Designing a nanobody against bacterial ribosomal protein bS20

The binder covers a mostly helical surface of bS20, a protein of the small ribosomal subunit. This surface is rich in arginine and lysine, with a few hydrophobic side chains among them. All structures and binding outcomes described here are computed predictions, not measurements.

Target sequence: MAKSKSAIKRHKQSLKRRTRNRHVRSSVRSAIKEVRSALENRNTEEAGKVLSKAASVISRAGSKGVVHRKTVARKVARLSRAVHKAAPGSA

Starting nanobody: QVQLVESGGGLVQAGGSLRLSCAASGFTSGIITMYWYRQAPGKEREWVAAIRRKSGETRYADSVKGRFTISRDNAKNTVYLQMNSLKPEDTAVYYCNVDDIDEDFDVYEYWGQGTQVTVSA

A model of the two together, with the target as the first chain:
Amino acid sequence: MAKSKSAIKRHKQSLKRRTRNRHVRSSVRSAIKEVRSALENRNTEEAGKVLSKAASVISRAGSKGVVHRKTVARKVARLSRAVHKAAPGSA
Amino acid sequence: QVQLVESGGGLVQAGGSLRLSCAASGFTSGIITMYWYRQAPGKEREWVAAIRRKSGETRYADSVKGRFTISRDNAKNTVYLQMNSLKPEDTAVYYCNVDDIDEDFDVYEYWGQGTQVTVSA
């Protein structure tokens, strides 16, 4: 059966979105792993810098529709708490 | 099902010692740091000590440095608090606390139910 021009266009756009979404998800995973590594290796000062980067990456994933807005907020808030809690002199 | 169970509290005279234990169960991965907190009557809960599960690095509140030692036994999933040279000011409910980051990019915080430590003059 012959494929229509609009069906071919939709297929190409679907493949492009899939590739982008995999990259976005990989970037989020990598950013969270960096926060985890900073917390594991006692680099609490560096953890704040890495947290800021991770918040940006997770927020961009939300803007691209790969991560739901409420999930973005929850992940950023919980990562922030863990980093703050690990800081010297934190209550 | 994640559980933290503290034990080892009790009544002791000033200058004495106690050893607290916190047994952790139901954790599959992701434990980063184990903590002890305490809450005296009428006061806010305060941090006491921390130990990083992987490296074993420890940190202490100034009020307990030199008197308290945090340690862990990873084979038993247990964290300890050795409390020496106890003072009446150390009287509190002591809580075990754990931070965990899982593969779903979620951070979880878990608390035990606490164990009472009472230091008499």

Numbering runs sequentially along each chain, without an antibody scheme. The nanobody's binding loops, CDR1, CDR2 and CDR3, meet two stretches of the target, Arg29 to Arg42 and Arg74 to Ala86. Substitutions always refer to the binder. Each trial modifies the current lead, the best design so far, and is compared with it.

Trial 1. In the R52G + R59E + E109D variant, predicted recognition of the target is poorer. In CDR2, Gly52 loses the arginine's hydrogen bond to the backbone of target Leu39, while Glu59 trades a hydrogen bond to target Ala86 for a salt bridge with target Arg42. In CDR3, Glu109 pairs with target Arg81 and Lys85, but the shorter aspartate reaches only Arg81. The losses seem to outweigh the gains, and the starting design remains the lead.

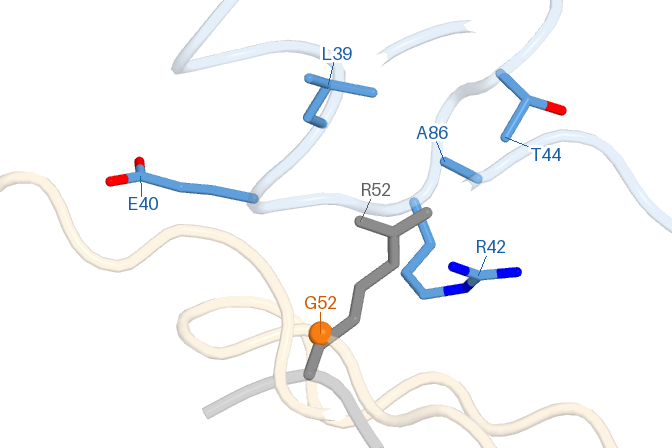
R52G near target Leu39, Glu40 and Arg42, with the old side chain gray, the new one orange and target residues blue. Only one of the repeated predictions is pictured each time, with dashes for its possible hydrogen bonds; the discussion ignores those that don't recur across predictions.

Trial 2. F105L is predicted to outperform the current lead. In CDR3, Phe105 rests against target Arg29 and Ile32, and its backbone hydrogen-bonds to target Lys75. Leucine loses that bond but keeps the packing and extends it to target Lys33. A smaller, flexible hydrophobic side chain may fit this helix face better than a rigid ring. Leu105 is carried forward.

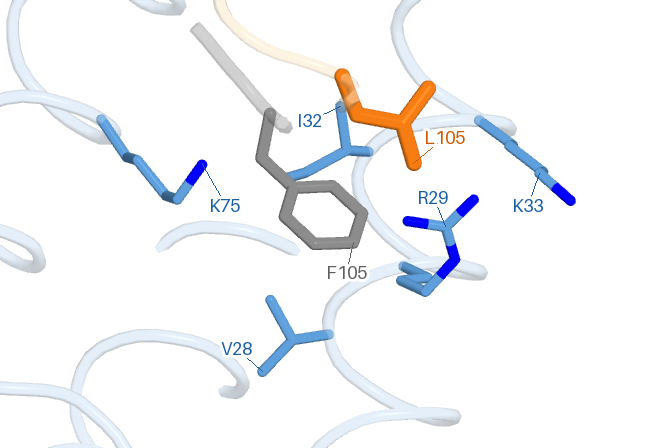
F105L near target Arg29, Ile32, Lys33 and Lys75.

Trial 3. I32D + S55K + R59Y is classed as strongly affinity-reducing in the prediction. No reliable binding mode emerges, so only the old contacts can guide us. Binder Ile32, in CDR1, lies against target Arg36, Leu39 and Glu40, where aspartate would put a charge beside a leucine and a like-charged glutamate. Binder Ser55 only grazes Glu40, but binder Arg59 has hydrogen bonds to the backbone of target Lys85 and Ala86 at stake. The lead is unchanged.

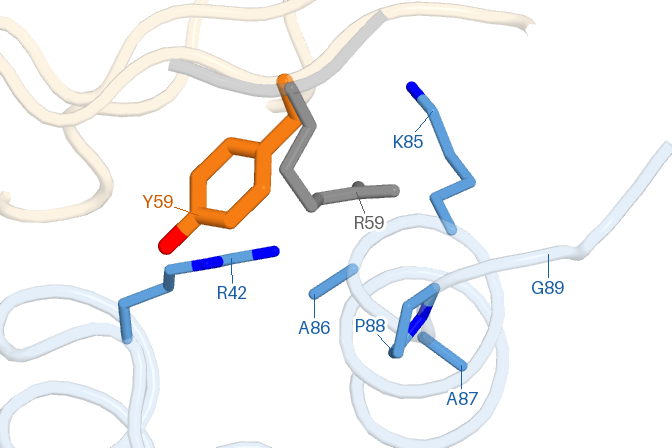
R59Y laid onto the earlier design's pose, near target Arg42, Lys85, Ala86 and Pro88.

Trial 4. With T33Y + K54R, modelled recognition improves. Thr33 in CDR1 has no consistent contact, whereas tyrosine reaches target Leu39 and Ala86, bridging the two stretches. In CDR2, Lys54 merely packs against target Glu40, while arginine forms a salt bridge with it. Either gain could offset the contacts that binder Arg52 and Glu57 lose with target Leu39 and Arg42. Both substitutions join the lead.

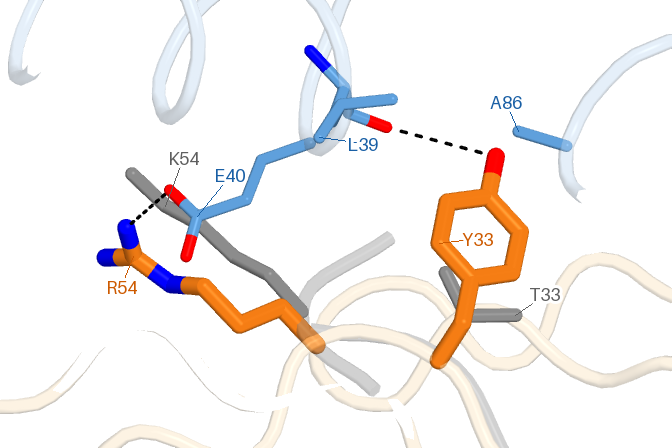
T33Y and K54R with target Leu39, Glu40 and Ala86.

Trial 5. S29L + N97W is expected to underperform the current lead by a wide margin. Ser29 in CDR1 has no stable contact to lose, but Asn97 in CDR3 hydrogen-bonds to target Lys85. Tryptophan probably removes that bond and crowds the lysine, although this is uncertain because the variant cannot be placed with confidence. Neither substitution is kept.

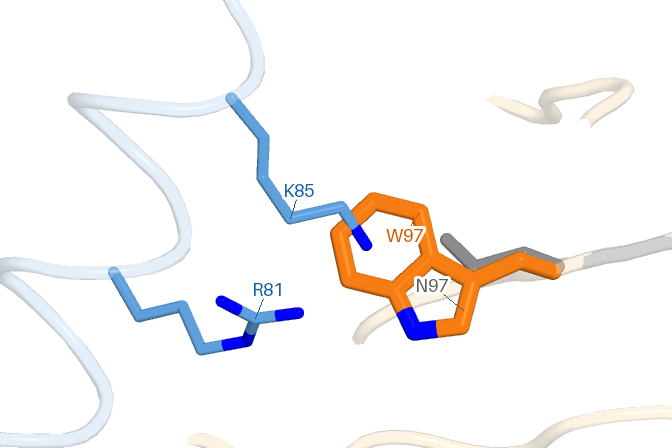
N97W laid onto the earlier design's pose, beside target Arg81 and Lys85.

Trial 6. The prediction classes Y33S + Y35F + V107T as affinity-reducing. In CDR1, Ser33 gives up the tyrosine's packing, and Phe35, lacking a hydroxyl, loses hydrogen bonds to the backbone of target Lys85 and Ala86. In CDR3, the more polar Thr107 still holds target Arg78 but loses valine's contact with target Leu79. Any of these losses could matter, and new contacts from binder Arg52 evidently do not compensate. The lead stands.

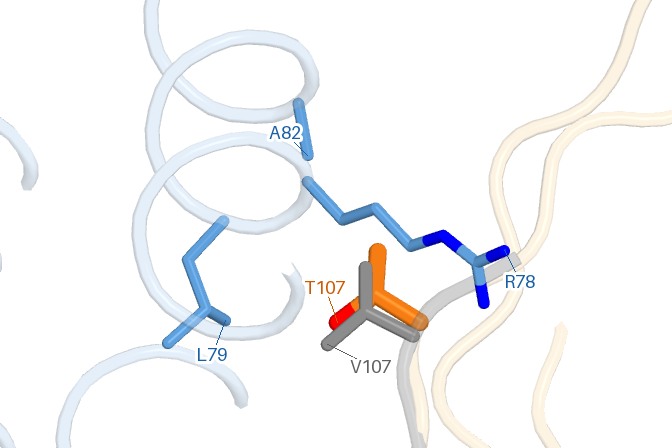
V107T near target Arg78, Leu79 and Ala82.

Trial 7. In the R52N variant, predicted recognition is intact. Binder Arg52 currently packs against target Glu40, and asparagine instead hydrogen-bonds to the backbone of target Leu39. Elsewhere, binder Leu105 loses its packing while binder Glu57, Ile101 and Glu103 gain some. Position 52 apparently does not need a positive charge here, but with no clear gain, arginine stays.

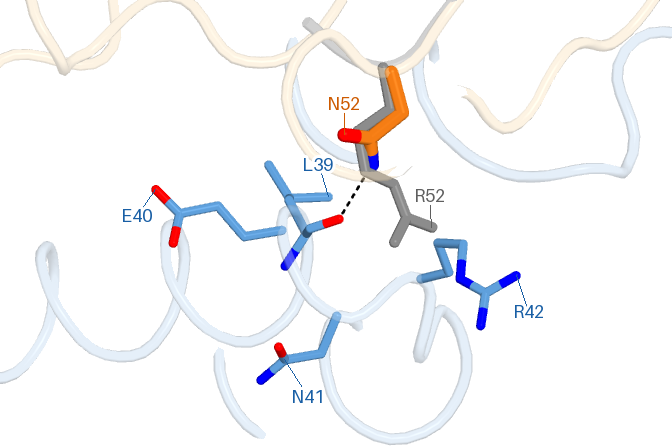
R52N near target Leu39, Glu40 and Arg42.

Trial 8. R54H + I101Y roughly matches the current lead in the model. Binder His54 loses the salt bridge with target Glu40. In CDR3, Tyr101 gives up isoleucine's backbone hydrogen bond to target Arg36, but still lies against that residue and also reaches target Leu79. The added packing may balance the lost polar contacts, or neither change may matter much. The pair is not adopted.

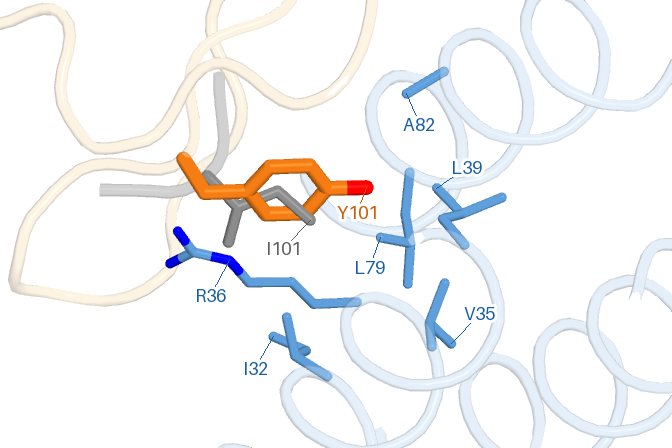
I101Y among target Ile32, Arg36, Leu39 and Leu79.

Trial 9. D106N is predicted to be strongly affinity-reducing. Asp106 in CDR3 forms a salt bridge with target Lys75, which asparagine hardly contacts. Binder Arg59 also loses hydrogen bonds to the target backbone. Because this lone substitution preserves size while removing charge, it is good evidence that the negative charge matters beside this basic helix. Asp106 stays.

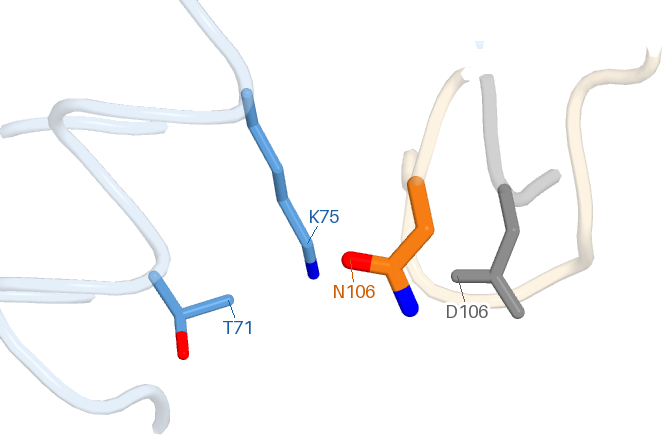
D106N near target Thr71 and Lys75.

Trial 10. In the Y35E + R59W + V107Y variant, computed recognition is far poorer. Binder Tyr35 and Arg59 both hydrogen-bond to the target backbone around Lys85 and Ala86, and binder Val107 sits against target Arg78 and Leu79. Glutamate removes a packing ring, while the two new aromatics may be too bulky. With no dependable model of the complex, these remain conjectures. The lead is retained.

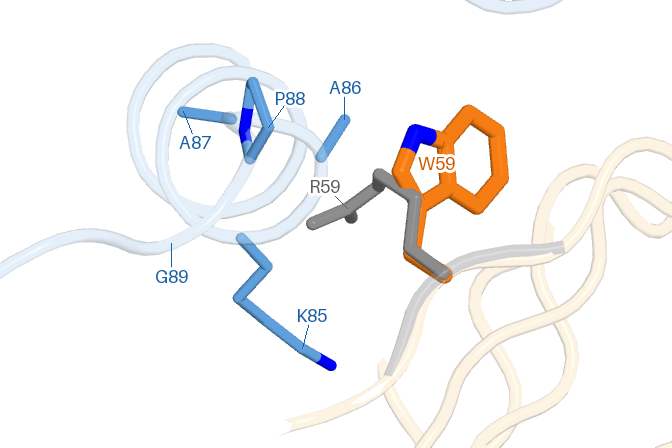
R59W laid onto the earlier design's pose, near target Lys85, Ala86, Ala87 and Pro88.

Trial 11. G30A + E109L falls far below the current lead in predicted binding. Again the variant finds no convincing placement. Leucine cannot replace binder Glu109's salt bridges with target Arg81 and Lys85, which is the likelier cause. Gly30 has no steady contact, although alanine could alter the shape of CDR1. Both substitutions are dropped.

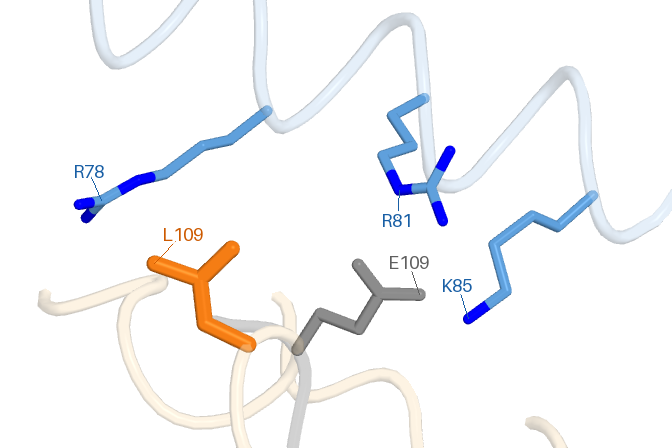
E109L laid onto the earlier design's pose, near target Arg78, Arg81 and Lys85.

Trial 12. Y35D + D99G + E103M is modelled as strongly affinity-reducing. The binding mode is uncertain, but the set removes two partners of target Lys85: the ring of binder Tyr35 and the salt bridge from Asp99 in CDR3. Binder Glu103 only brushes target Arg29, so methionine there has less contact to disrupt. Nothing is carried forward.

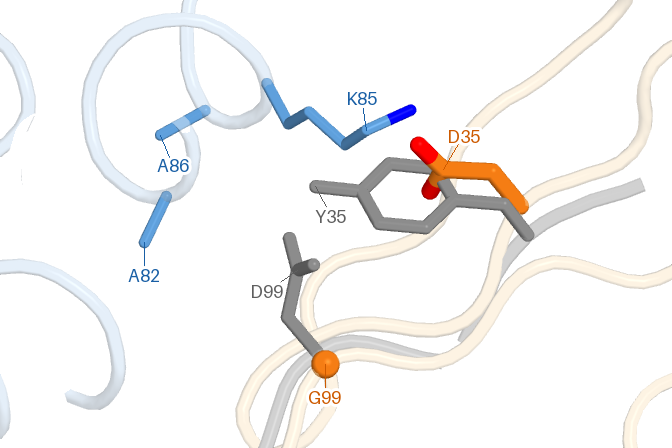
Y35D and D99G near target Ala82, Lys85 and Ala86.

Trial 13. With D99G + D106T + E109D, predicted recognition is much poorer. Binder Gly99 and Thr106 lose the salt bridges to target Lys85 and Lys75, respectively, and binder Asp109 keeps Lys85 but misses target Arg81. As in trial 1, aspartate serves only one of glutamate's two partners. The binder shifts and picks up contacts around target Pro88, plausibly because its acidic anchors are weakened. The lead holds.

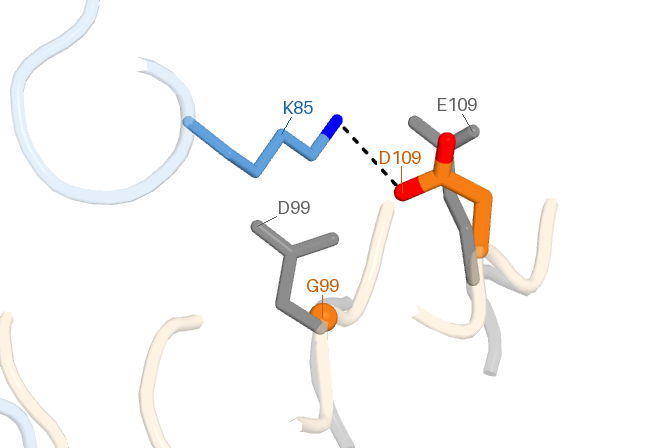
D99G and E109D near target Lys85, with the old binder laid onto the new pose.

Trial 14. Y108F is predicted to match the current lead. Either ring at this CDR3 position makes only glancing contact with target Arg78, so the hydroxyl seems to contribute little. Tyr108 is retained.

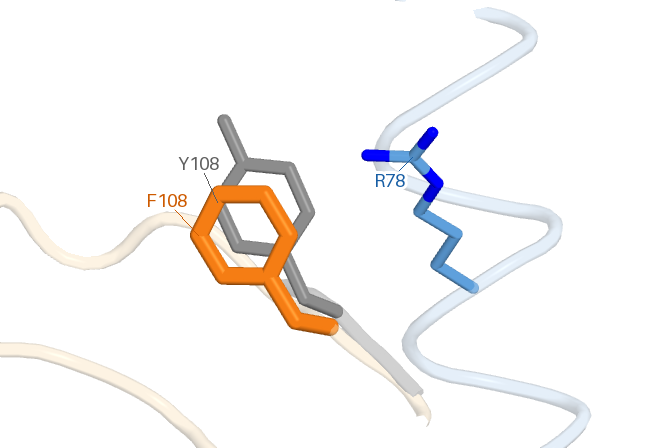
Y108F beside target Arg78.

Trial 15. S29D + G30N + I32V is classed as affinity-enhancing by the prediction. Binder positions 29 and 30 previously make no steady contact. Now Asn30 hydrogen-bonds to target Arg36 and packs against it, and Asp29 brings a complementary charge just within reach. Binder Val32 keeps isoleucine's contacts with target Arg36, Leu39 and Glu40. In CDR3, Glu103 takes over from Leu105 against target Arg29 and Ile32. Better engagement of Arg36 is a reasonable explanation, though no substitution is isolated. All three enter the lead.

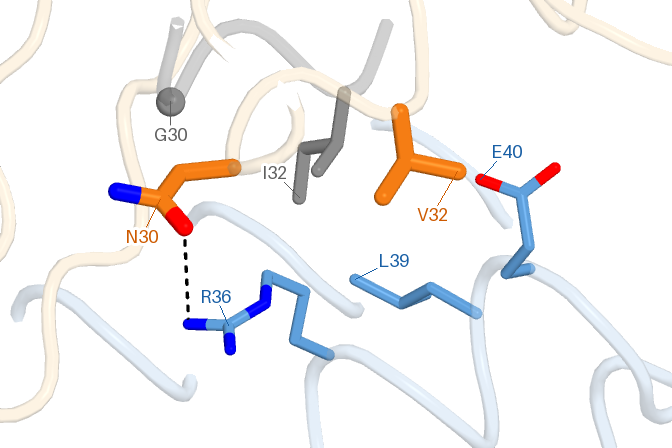
G30N and I32V with target Arg36, Leu39 and Glu40.

Trial 16. In the N30S + V32I + I101L variant, modelled recognition is poorer. The shorter binder Ser30 loses the hydrogen bond to target Arg36, and binder Leu101 holds Arg36 but loses target Ala82. Isoleucine at binder position 32 touches the same residues as valine. The two losses may explain the decline, but the isoleucine could also contribute. The lead is unchanged.

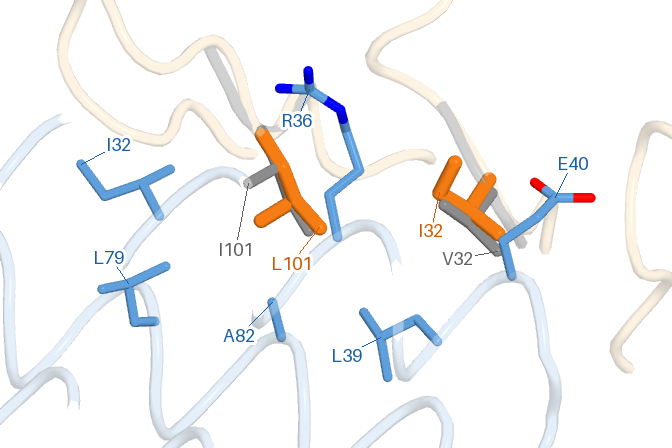
V32I and I101L near target Arg36, Leu39, Glu40 and Ala82.

Trial 17. D29S + V32I is expected to underperform the current lead. Binder Ser29 loses a marginal contact with target Arg36, and position 32 keeps the same partners, so the contacts explain little. Since binder Asn30 is still present, it seems insufficient alone: the charge of Asp29, the smaller Val32 or both also help. The lead keeps them.

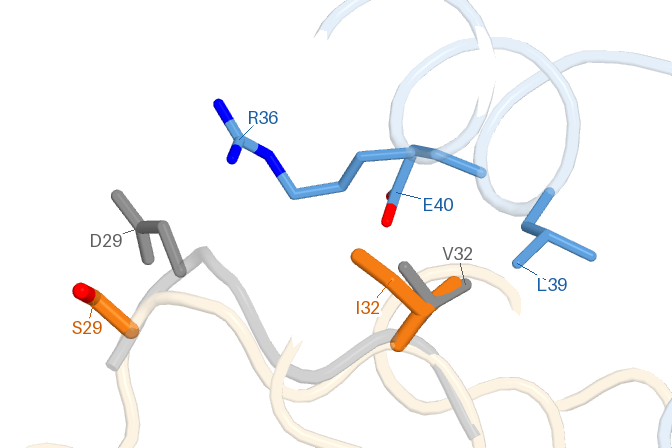
D29S and V32I near target Arg36, Leu39 and Glu40.

The best design is the lead from trial 15, carrying S29D + G30N + I32V + T33Y + K54R + F105L. Its predicted binding is far better than that of the starting design, with moderate confidence in the modelled interface.

Final nanobody: QVQLVESGGGLVQAGGSLRLSCAASGFTDNIVYMYWYRQAPGKEREWVAAIRRRSGETRYADSVKGRFTISRDNAKNTVYLQMNSLKPEDTAVYYCNVDDIDEDLDVYEYWGQGTQVTVSA

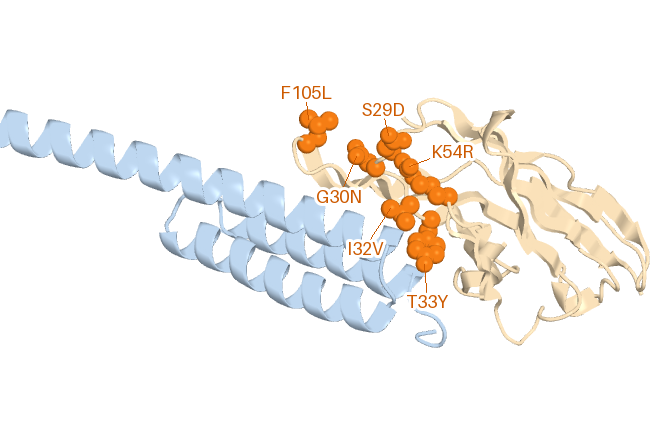
The final complex, with the target pale blue, the binder pale orange and side chains that differ from the start as orange spheres.

The predictions favor an acidic CDR3 against this basic surface. The clearest case is binder Asp106, which in the final model pairs with target Arg74, Lys75 and Arg78. Combined substitutions also support a glutamate at binder position 109, long enough to span target Arg81 and Lys85, and binder Tyr35, Asn97 and Asp99 gathered around Lys85.

Around target Arg36, Leu39 and Glu40, the predictions favor binder Asp29, Asn30 and Val32 as a group, combining polar side chains with a small hydrophobic one. They also favor the pairing of binder Tyr33, near target Ala86, with Arg54, near target Glu40. Binder Ile101 and Val107 supply nonpolar packing against target Ala82 and Leu79, and leucine is preferred to phenylalanine at binder position 105. Binder positions 52 and 108 tolerate asparagine and phenylalanine, respectively.

Above all, the predictions argue against neutralizing the acids that form salt bridges from CDR3. With less certainty, since these changes come in sets, they discourage shortening binder Glu109, placing acids at binder positions 32 or 35, and introducing bulky aromatics at binder positions 59, 97 or 107.